# Designing a nanobody against ImpM

The target is the type VI secretion system protein ImpM from Burkholderiaceae.

Target sequence: MNAREQIDAGFYGKVRTHGDFVGRGLSDAFVRRWDAWLQRGLLAARTRYPDDWLDRYLAMPVWRFSACASVADECACTGVLMPGIDAVGRYFPFAIARRIDGEPRGGASPWHDEACALALSTLAPSFSLKAFEARLAALSARPFGCVACDSGSAWWTERGAPHRHDGALDADLFLHLLDDAA

Starting nanobody, numbered sequentially along the chain: EVKLVESGGGLVQPGGSLRLSCAASGGFSDLVIDGWYRQTPGKQRDLVADILSSGSTNYGDSVKGRFTISRDNTKNTVYLQMNSLKPEDTAVYYCARLDLGSRRPLRGVMEYWGQGTQVTVSS

Predicted complex (target, then binder):
Amino acid sequence: MNAREQIDAGFYGKVRTHGDFVGRGLSDAFVRRWDAWLQRGLLAARTRYPDDWLDRYLAMPVWRFSACASVADECACTGVLMPGIDAVGRYFPFAIARRIDGEPRGGASPWHDEACALALSTLAPSFSLKAFEARLAALSARPFGCVACDSGSAWWTERGAPHRHDGALDADLFLHLLDDAA
Amino acid sequence: EVKLVESGGGLVQPGGSLRLSCAASGGFSDLVIDGWYRQTPGKQRDLVADILSSGSTNYGDSVKGRFTISRDNTKNTVYLQMNSLKPEDTAVYYCARLDLGSRRPLRGVMEYWGQGTQVTVSS
Repeated sequence: MNAREQIDAGFYGKVRTHGDFVGRGLSDAFVRRWDAWLQRGLLAARTRYPDDWLDRYLAMPVWRFSACASVADECACTGVLMPGIDAVGRYFPFAIARRIDGEPRGGASPWHDEACALALSTLAPSFSLKAFEARLAALSARPFGCVACDSGSAWWTERGAPHRHDGALDADLFLHLLDDAA
Repeated sequence: EVKLVESGGGLVQPGGSLRLSCAASGGFSDLVIDGWYRQTPGKQRDLVADILSSGSTNYGDSVKGRFTISRDNTKNTVYLQMNSLKPEDTAVYYCARLDLGSRRPLRGVMEYWGQGTQVTVSS
């Protein structure tokens, strides 16, 4: 196994400055599972909401998350997920994530607010991937806590109770993230 | 509606200092990116500095160590302290706010710009 040994935060998805996926700092296992999940999720959304899936996608908030080991990666992880768009107008979510040594704990924290702001900076007119990566490295050095998950993942925004999802990341989870459930 | 008004520009000798202010009127949002950009004739606006809601700052390479961005939330004002000014800093400086406080990042993002303030560093 030559998985990345990086404990820093990484990213994956689409940003307005690039015509294809961008990513760095996440394990190959994370990227494969995450990408497959989101591809299935987007397909499920188009099938479930054939007339308004895009309106729902464009309205998706930034979700904070934590995932237990073996859900998104071999290790537990935490991060944020937001709707993304590339330079040619194609949609795919953008994520920032980091590994957790052990189990998610400590509750919601300022780290996720900072991660949300950083993910949203991909929409700024001044966005540069180089500057983003420097800020991500600084964020990786910050202490964090996150919402506990028992056997799957937990998803939250700045309001409402966390949504808990058992088991693997699946299409039903993604449809929930598109709905107005908070 | 958010409106941004810059002030503090002017003429200064090389090595001098200026402090730009950007007063925002309108509502507050929990999630904004405030920044200063500059533009010379015939060129695109370049990032000078920005500051995230978290307080995290970023600077263009040519101004690092000389310029400092800060925010006073009680006055809803963003500042750019410009020290050790050089002739190449001559430009129109614009403040901008990217308001991300809606729950719809791709649909609810609002972009506001000031009218600009001239900074001239005479050689």

All structures and outcomes here come from computational predictions assessed at the interface, and none has been measured.

## The three CDR loops

The first step puts L31F in CDR1 and D50E/L52F/S56R in CDR2, and it comes out behind the starting design in the prediction. All four side chains grow, and two become aromatic. Neither design docks convincingly, so there are no contacts to explain the difference.

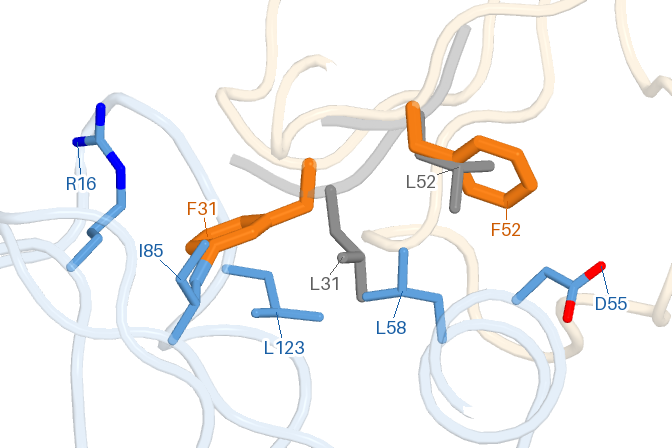
L31F and L52F near target R16, D55, L58, I85 and L123, with the old binder laid onto the new pose, old side chains in gray, new ones in orange and target residues in blue. Throughout, dashed lines are the polar contacts of just the one model drawn; some don't hold up in repeat predictions, and the text doesn't count them.

In CDR3, L98V/R103S/R104N also falls behind the start. It shortens a leucine and trades two positive charges for neutral polar groups, but the nanobody's placement remains uncertain, and so does the cause.

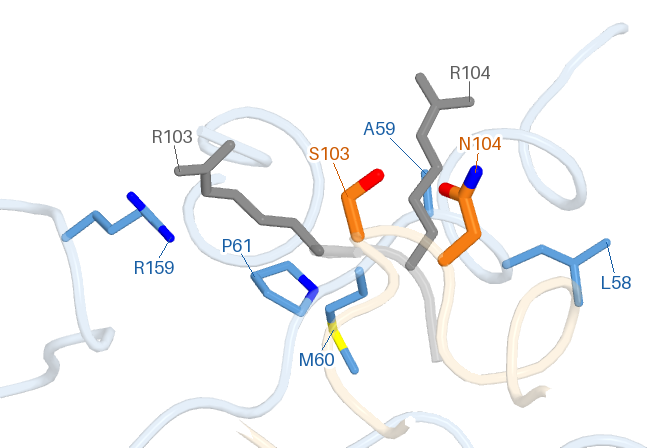
R103S and R104N beside target L58, A59, M60, P61 and R159.

V32T, in CDR1, comes out about level. Replacing a methyl with a hydroxyl preserves the side chain's shape and still yields no reliable binding mode. The start remains the best design so far.

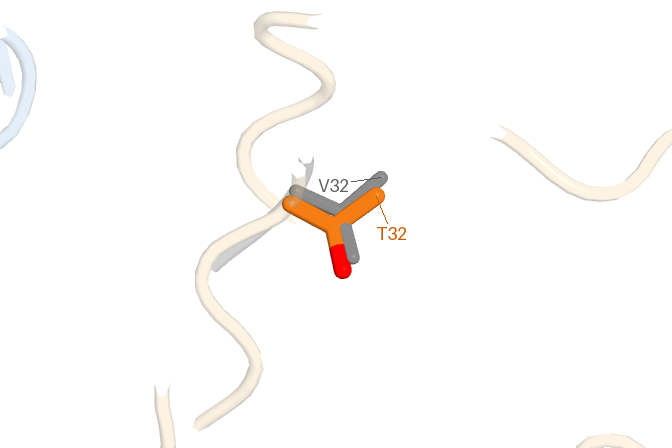
V32T, with no target residue close enough to be drawn.

## The middle of CDR3 and the neighboring loops

L100F/G101S/S102L/R107L, all in CDR3, comes out ahead in the prediction, and the nanobody now has a well-defined position. Its F100 rests against L120 and S121 on a target helix, while S101 only grazes target L120. Binder L102 lies against target V62, C116 and E158, and makes a main-chain to main-chain hydrogen bond with V62. Farther along, binder L107 meets target L58.

This surface is largely nonpolar, so leucines plausibly suit it better than serine and arginine do, although no single mutation can take the credit. All four are carried forward.

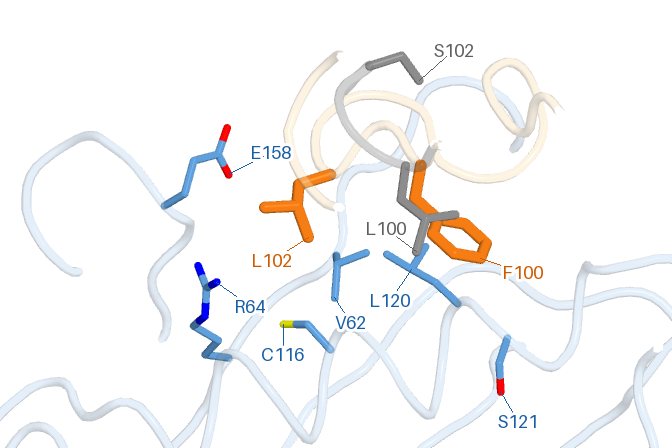
S102L and L100F among target V62, C116, L120, S121 and E158, with the old binder laid onto the new pose.

I33E/S54P/L102I/P105V, spread over all three loops, lands far behind this new design, and the defined docking is lost. Binder I33 and S54 make only glancing contacts beforehand, whereas P105 nestles against target P61, V62, P83 and L120. Removing that proline ring and moving the branch point at 102 could distort CDR3. The added charge at 33 or the proline in CDR2 could also be responsible.

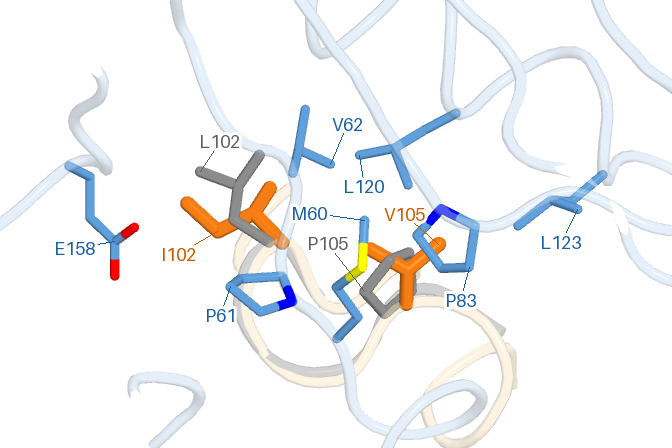
P105V and L102I near target P61, V62, P83, L120 and E158.

With N58Q in CDR2 and L102W/R103K/R104F in CDR3, the design again comes out far behind and has no dependable placement. In the best design so far, binder N58 just reaches target R135, R103 skims target A59 to P61 and D180, and R104 leans on target A59. Tryptophan may be too large for the space binder L102 fills, but the step does not isolate it.

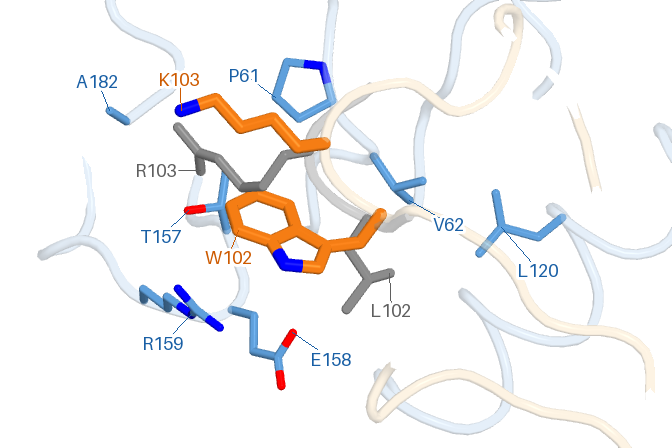
L102W and R103K near target P61, V62, L120, E158 and R159.

D50G/L52F/F100R falls far behind as well, leaving the docking unresolved. Glycine cannot make binder D50's salt bridge to target R135, and phenylalanine enlarges L52 where it meets target E114 and A117. Arginine puts a charge where binder F100 covers target L120 and S121. Any of these could be costly.

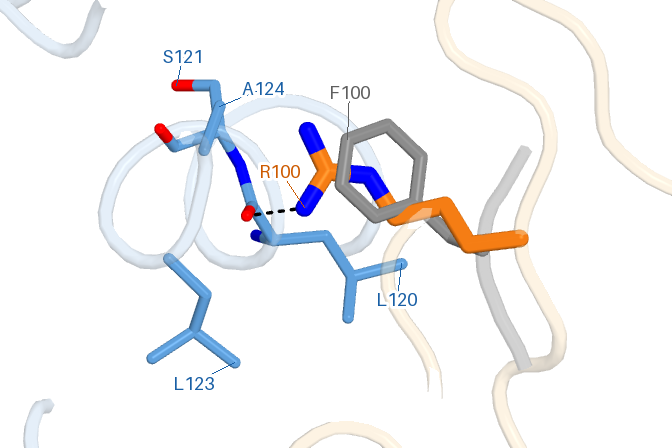
F100R beside target L120, S121, L123 and A124.

## CDR2 and the flanks of CDR3

E111Q, late in CDR3, makes about no difference and is not kept. Binder E111 lies against target P125, and glutamine touches that proline more lightly, while binder I33 settles closer to target S121. With no salt bridge to lose here, the charge appears dispensable.

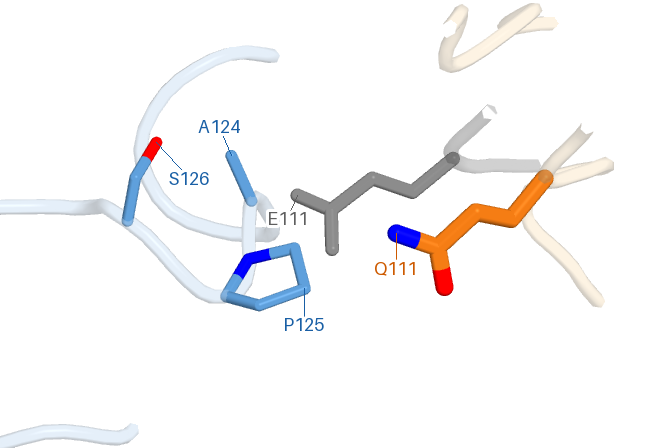
E111Q next to target A124, P125 and S126.

The prediction puts D50E/L102I/P105R far behind the best design so far, with no trustworthy binding mode. Glutamate keeps the charge that pairs with target R135 but changes its reach. Isoleucine reshapes the side chain at target V62, and arginine brings a long, charged group to the nonpolar patch around target P61 and P83. Their separate effects cannot be told apart.

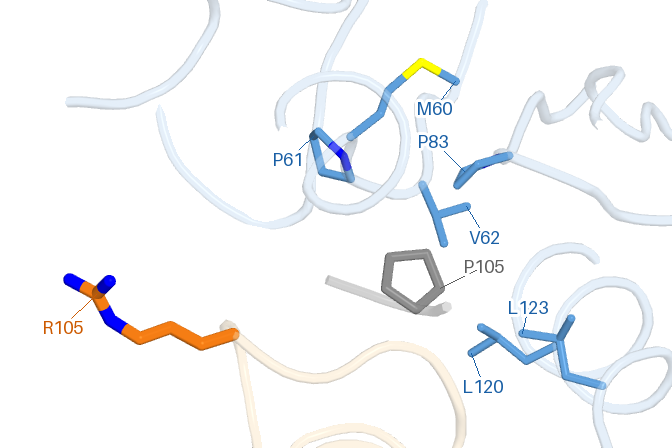
P105R near target P61, V62, P83 and L120, with the variant laid onto the earlier design's pose.

D50L, alone in CDR2, comes out far behind. Leucine branches much as aspartate does but cannot form the salt bridge with target R135, and the nanobody no longer docks convincingly. Since nothing else changes, this is the clearest evidence that binder D50 matters, probably because the charge pair helps orient the nanobody.

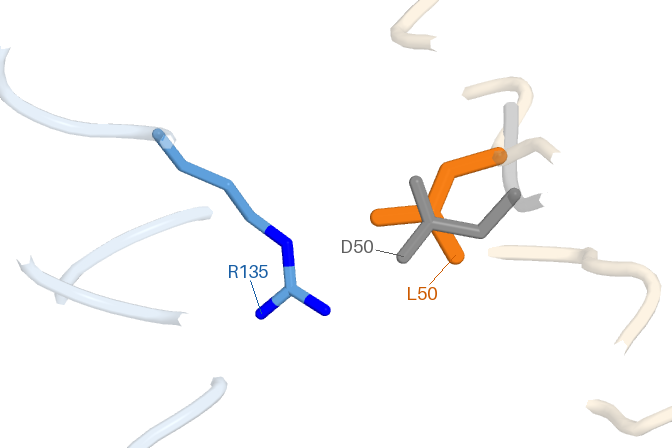
D50L and target R135.

L98V/R103V/V109W, within CDR3, finishes about level and is set aside. Binder V98 only brushes target A124 and P125, where L98 sits firmly on A124, and position 103 stays peripheral. The contact at binder 109 shifts from target L123 to P125. Elsewhere, framework Y37 gains a hydrogen bond to target S126 and binder I33 meets target S121, but binder L52 loses its hold on target E114 and A117. The gains and losses may cancel.

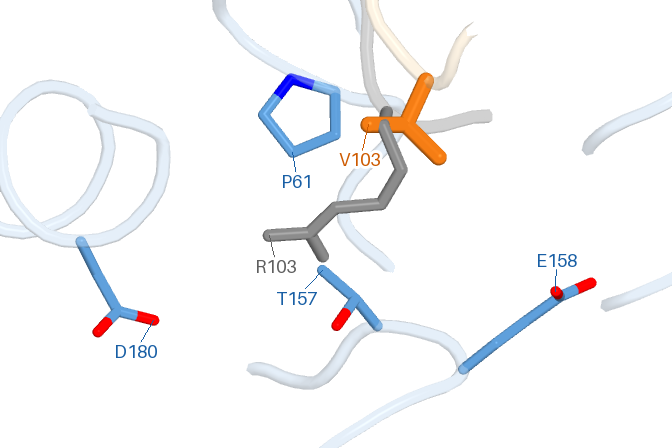
R103V near target P61, T157, E158 and D180.

S54T/L98V/R103S comes out far ahead in the prediction and becomes the best design so far. Binder T54, a methyl larger than serine, turns a marginal contact with target E114 into a close one. Binder V98 now sits against both target A124 and P125, while S103 still only skims target A59 to P61. Hydrogen bonds appear from binder Y37 to target S126 and from binder S56 to target R135, although binder L52 loses its contact with target E114, and P105 with target L120.

L98V and the Y37 bond also occur in the preceding, level step, so they do not guarantee a gain. L98V/R103S likewise appears alongside R104N in the second step, which falls behind. The benefit belongs to this combination and may depend on CDR3 already being seated.

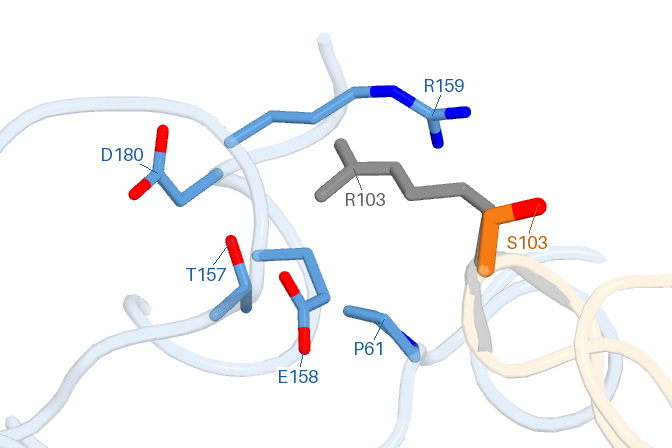
R103S near target P61, T157, E158, R159 and D180.

## Along CDR3 and across to CDR2 and CDR1

L106S, in CDR3, drops far behind. Binder L106 fits among target Y57, L58, P83 and L123, a hydrophobic cluster assembled from distant parts of the chain. With serine, the nanobody's placement becomes unreliable. A small polar side chain presumably cannot fill that space, which marks the leucine as a likely anchor.

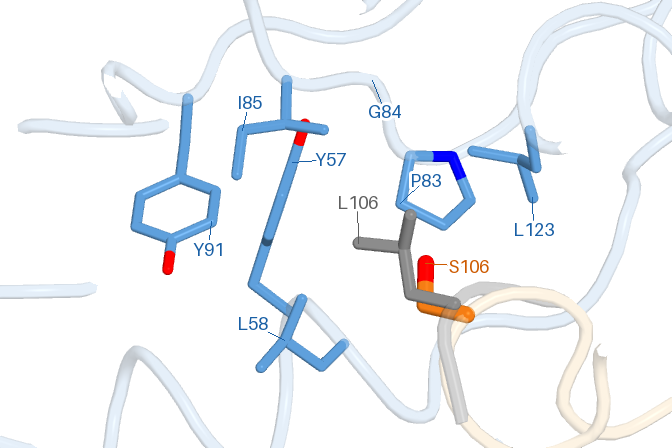
L106S amid target Y57, L58, P83, I85, Y91 and L123.

In the same loop, S103Y comes out behind. Where serine lightly touches target A59 to P61, tyrosine lies against target T157 and R159 and hydrogen-bonds to the backbone of E158. Binder T54 also gains a hydrogen bond to target E114. However, binder L102 loses its contact with target E158, and binder N58 with target A131. The ring may win its contacts at the expense of the surrounding fit, and serine stays.

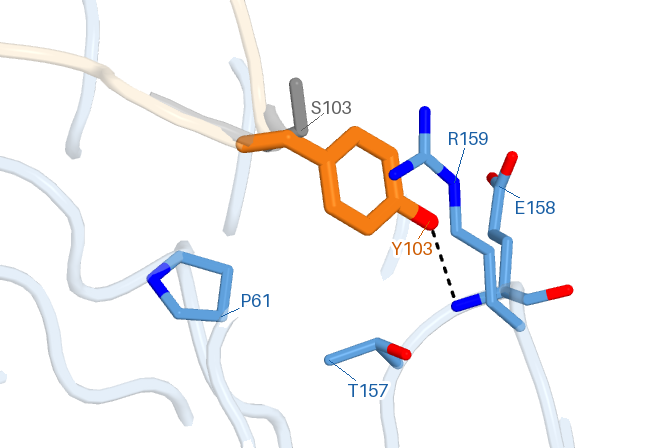
S103Y beside target P61, T157, E158 and R159.

T54H/V98W/V109N also trails the best design so far. Histidine keeps the contact with target E114, but tryptophan holds only target P125, giving up A124. Asparagine finds no stable partner in place of valine's contact with target L123. Binder L52 picks up target L118, while binder F100 loses target S121 and E111 loses target P125. A poorer fit along target S121 to P125 is a reasonable explanation, though it cannot be assigned to one mutation.

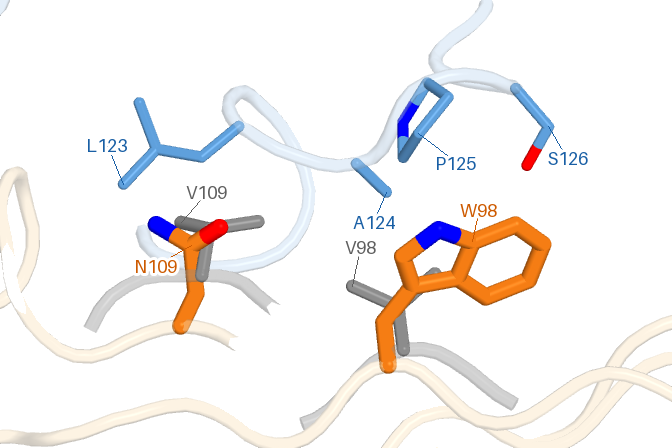
V98W and V109N along target L123, A124, P125 and S126.

L31V, in CDR1, comes out ahead in the prediction and is kept. Valine rests on target A117 and L120, just as leucine does, so the contacts alone do not explain the gain. A shorter, less flexible side chain may simply sit more comfortably against this helix.

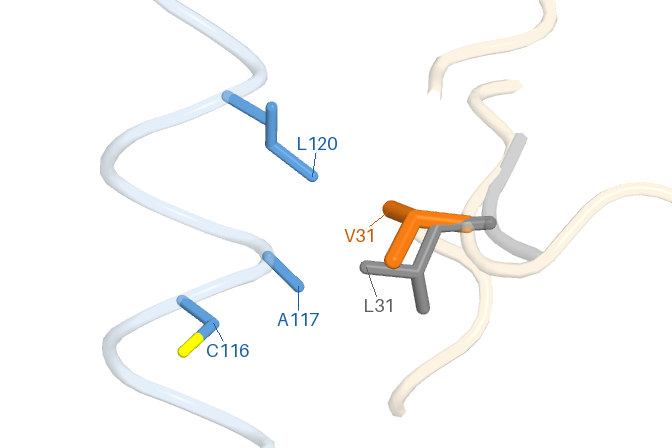
L31V against target C116, A117 and L120.

## The interface as a whole

The best design overall carries L31V/S54T/L98V/L100F/G101S/S102L/R103S/R107L. It comes out far ahead of the start, with a confidently predicted interface.

Its sequence: EVKLVESGGGLVQPGGSLRLSCAASGGFSDVVIDGWYRQTPGKQRDLVADILSTGSTNYGDSVKGRFTISRDNTKNTVYLQMNSLKPEDTAVYYCARVDFSLSRPLLGVMEYWGQGTQVTVSS

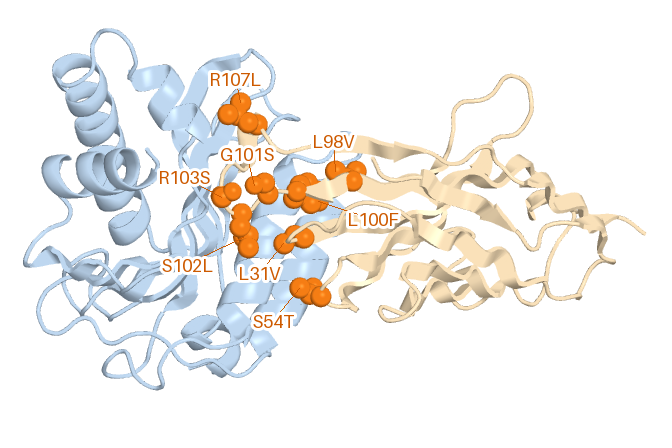
The whole complex, with the target in pale blue, the binder in pale orange and side chains that differ from the start as orange spheres.

The predictions favor a hydrophobic CDR3 spread across ImpM's nonpolar surface. Binder L106 occupies the cluster of target Y57, L58, P83 and L123, and has the most direct support as an anchor. Around it, binder F100 covers target L120 to A124, L102 pairs its backbone with target V62, and P105 fits against target P61, V62, M82 and P83. Binder L107 and V109 extend the patch over target L58 and L123. The evidence for these surrounding positions comes only from combined mutations.

On the polar side, the predictions favor aspartate at binder 50 opposite target R135, accompanied by hydrogen bonds from binder S56 to that arginine and from Y37 to target S126. Compact side chains do well at the binder's other contact points: valine at 31 and 98, threonine at 54 and serine at 103.

They disfavor replacing binder D50 with a nonpolar residue, shrinking L106 to a polar one, or putting a large ring at 103, even when it adds contacts. Combinations that place arginine at 100 or 105, or reshape L102, also fall far behind in the prediction.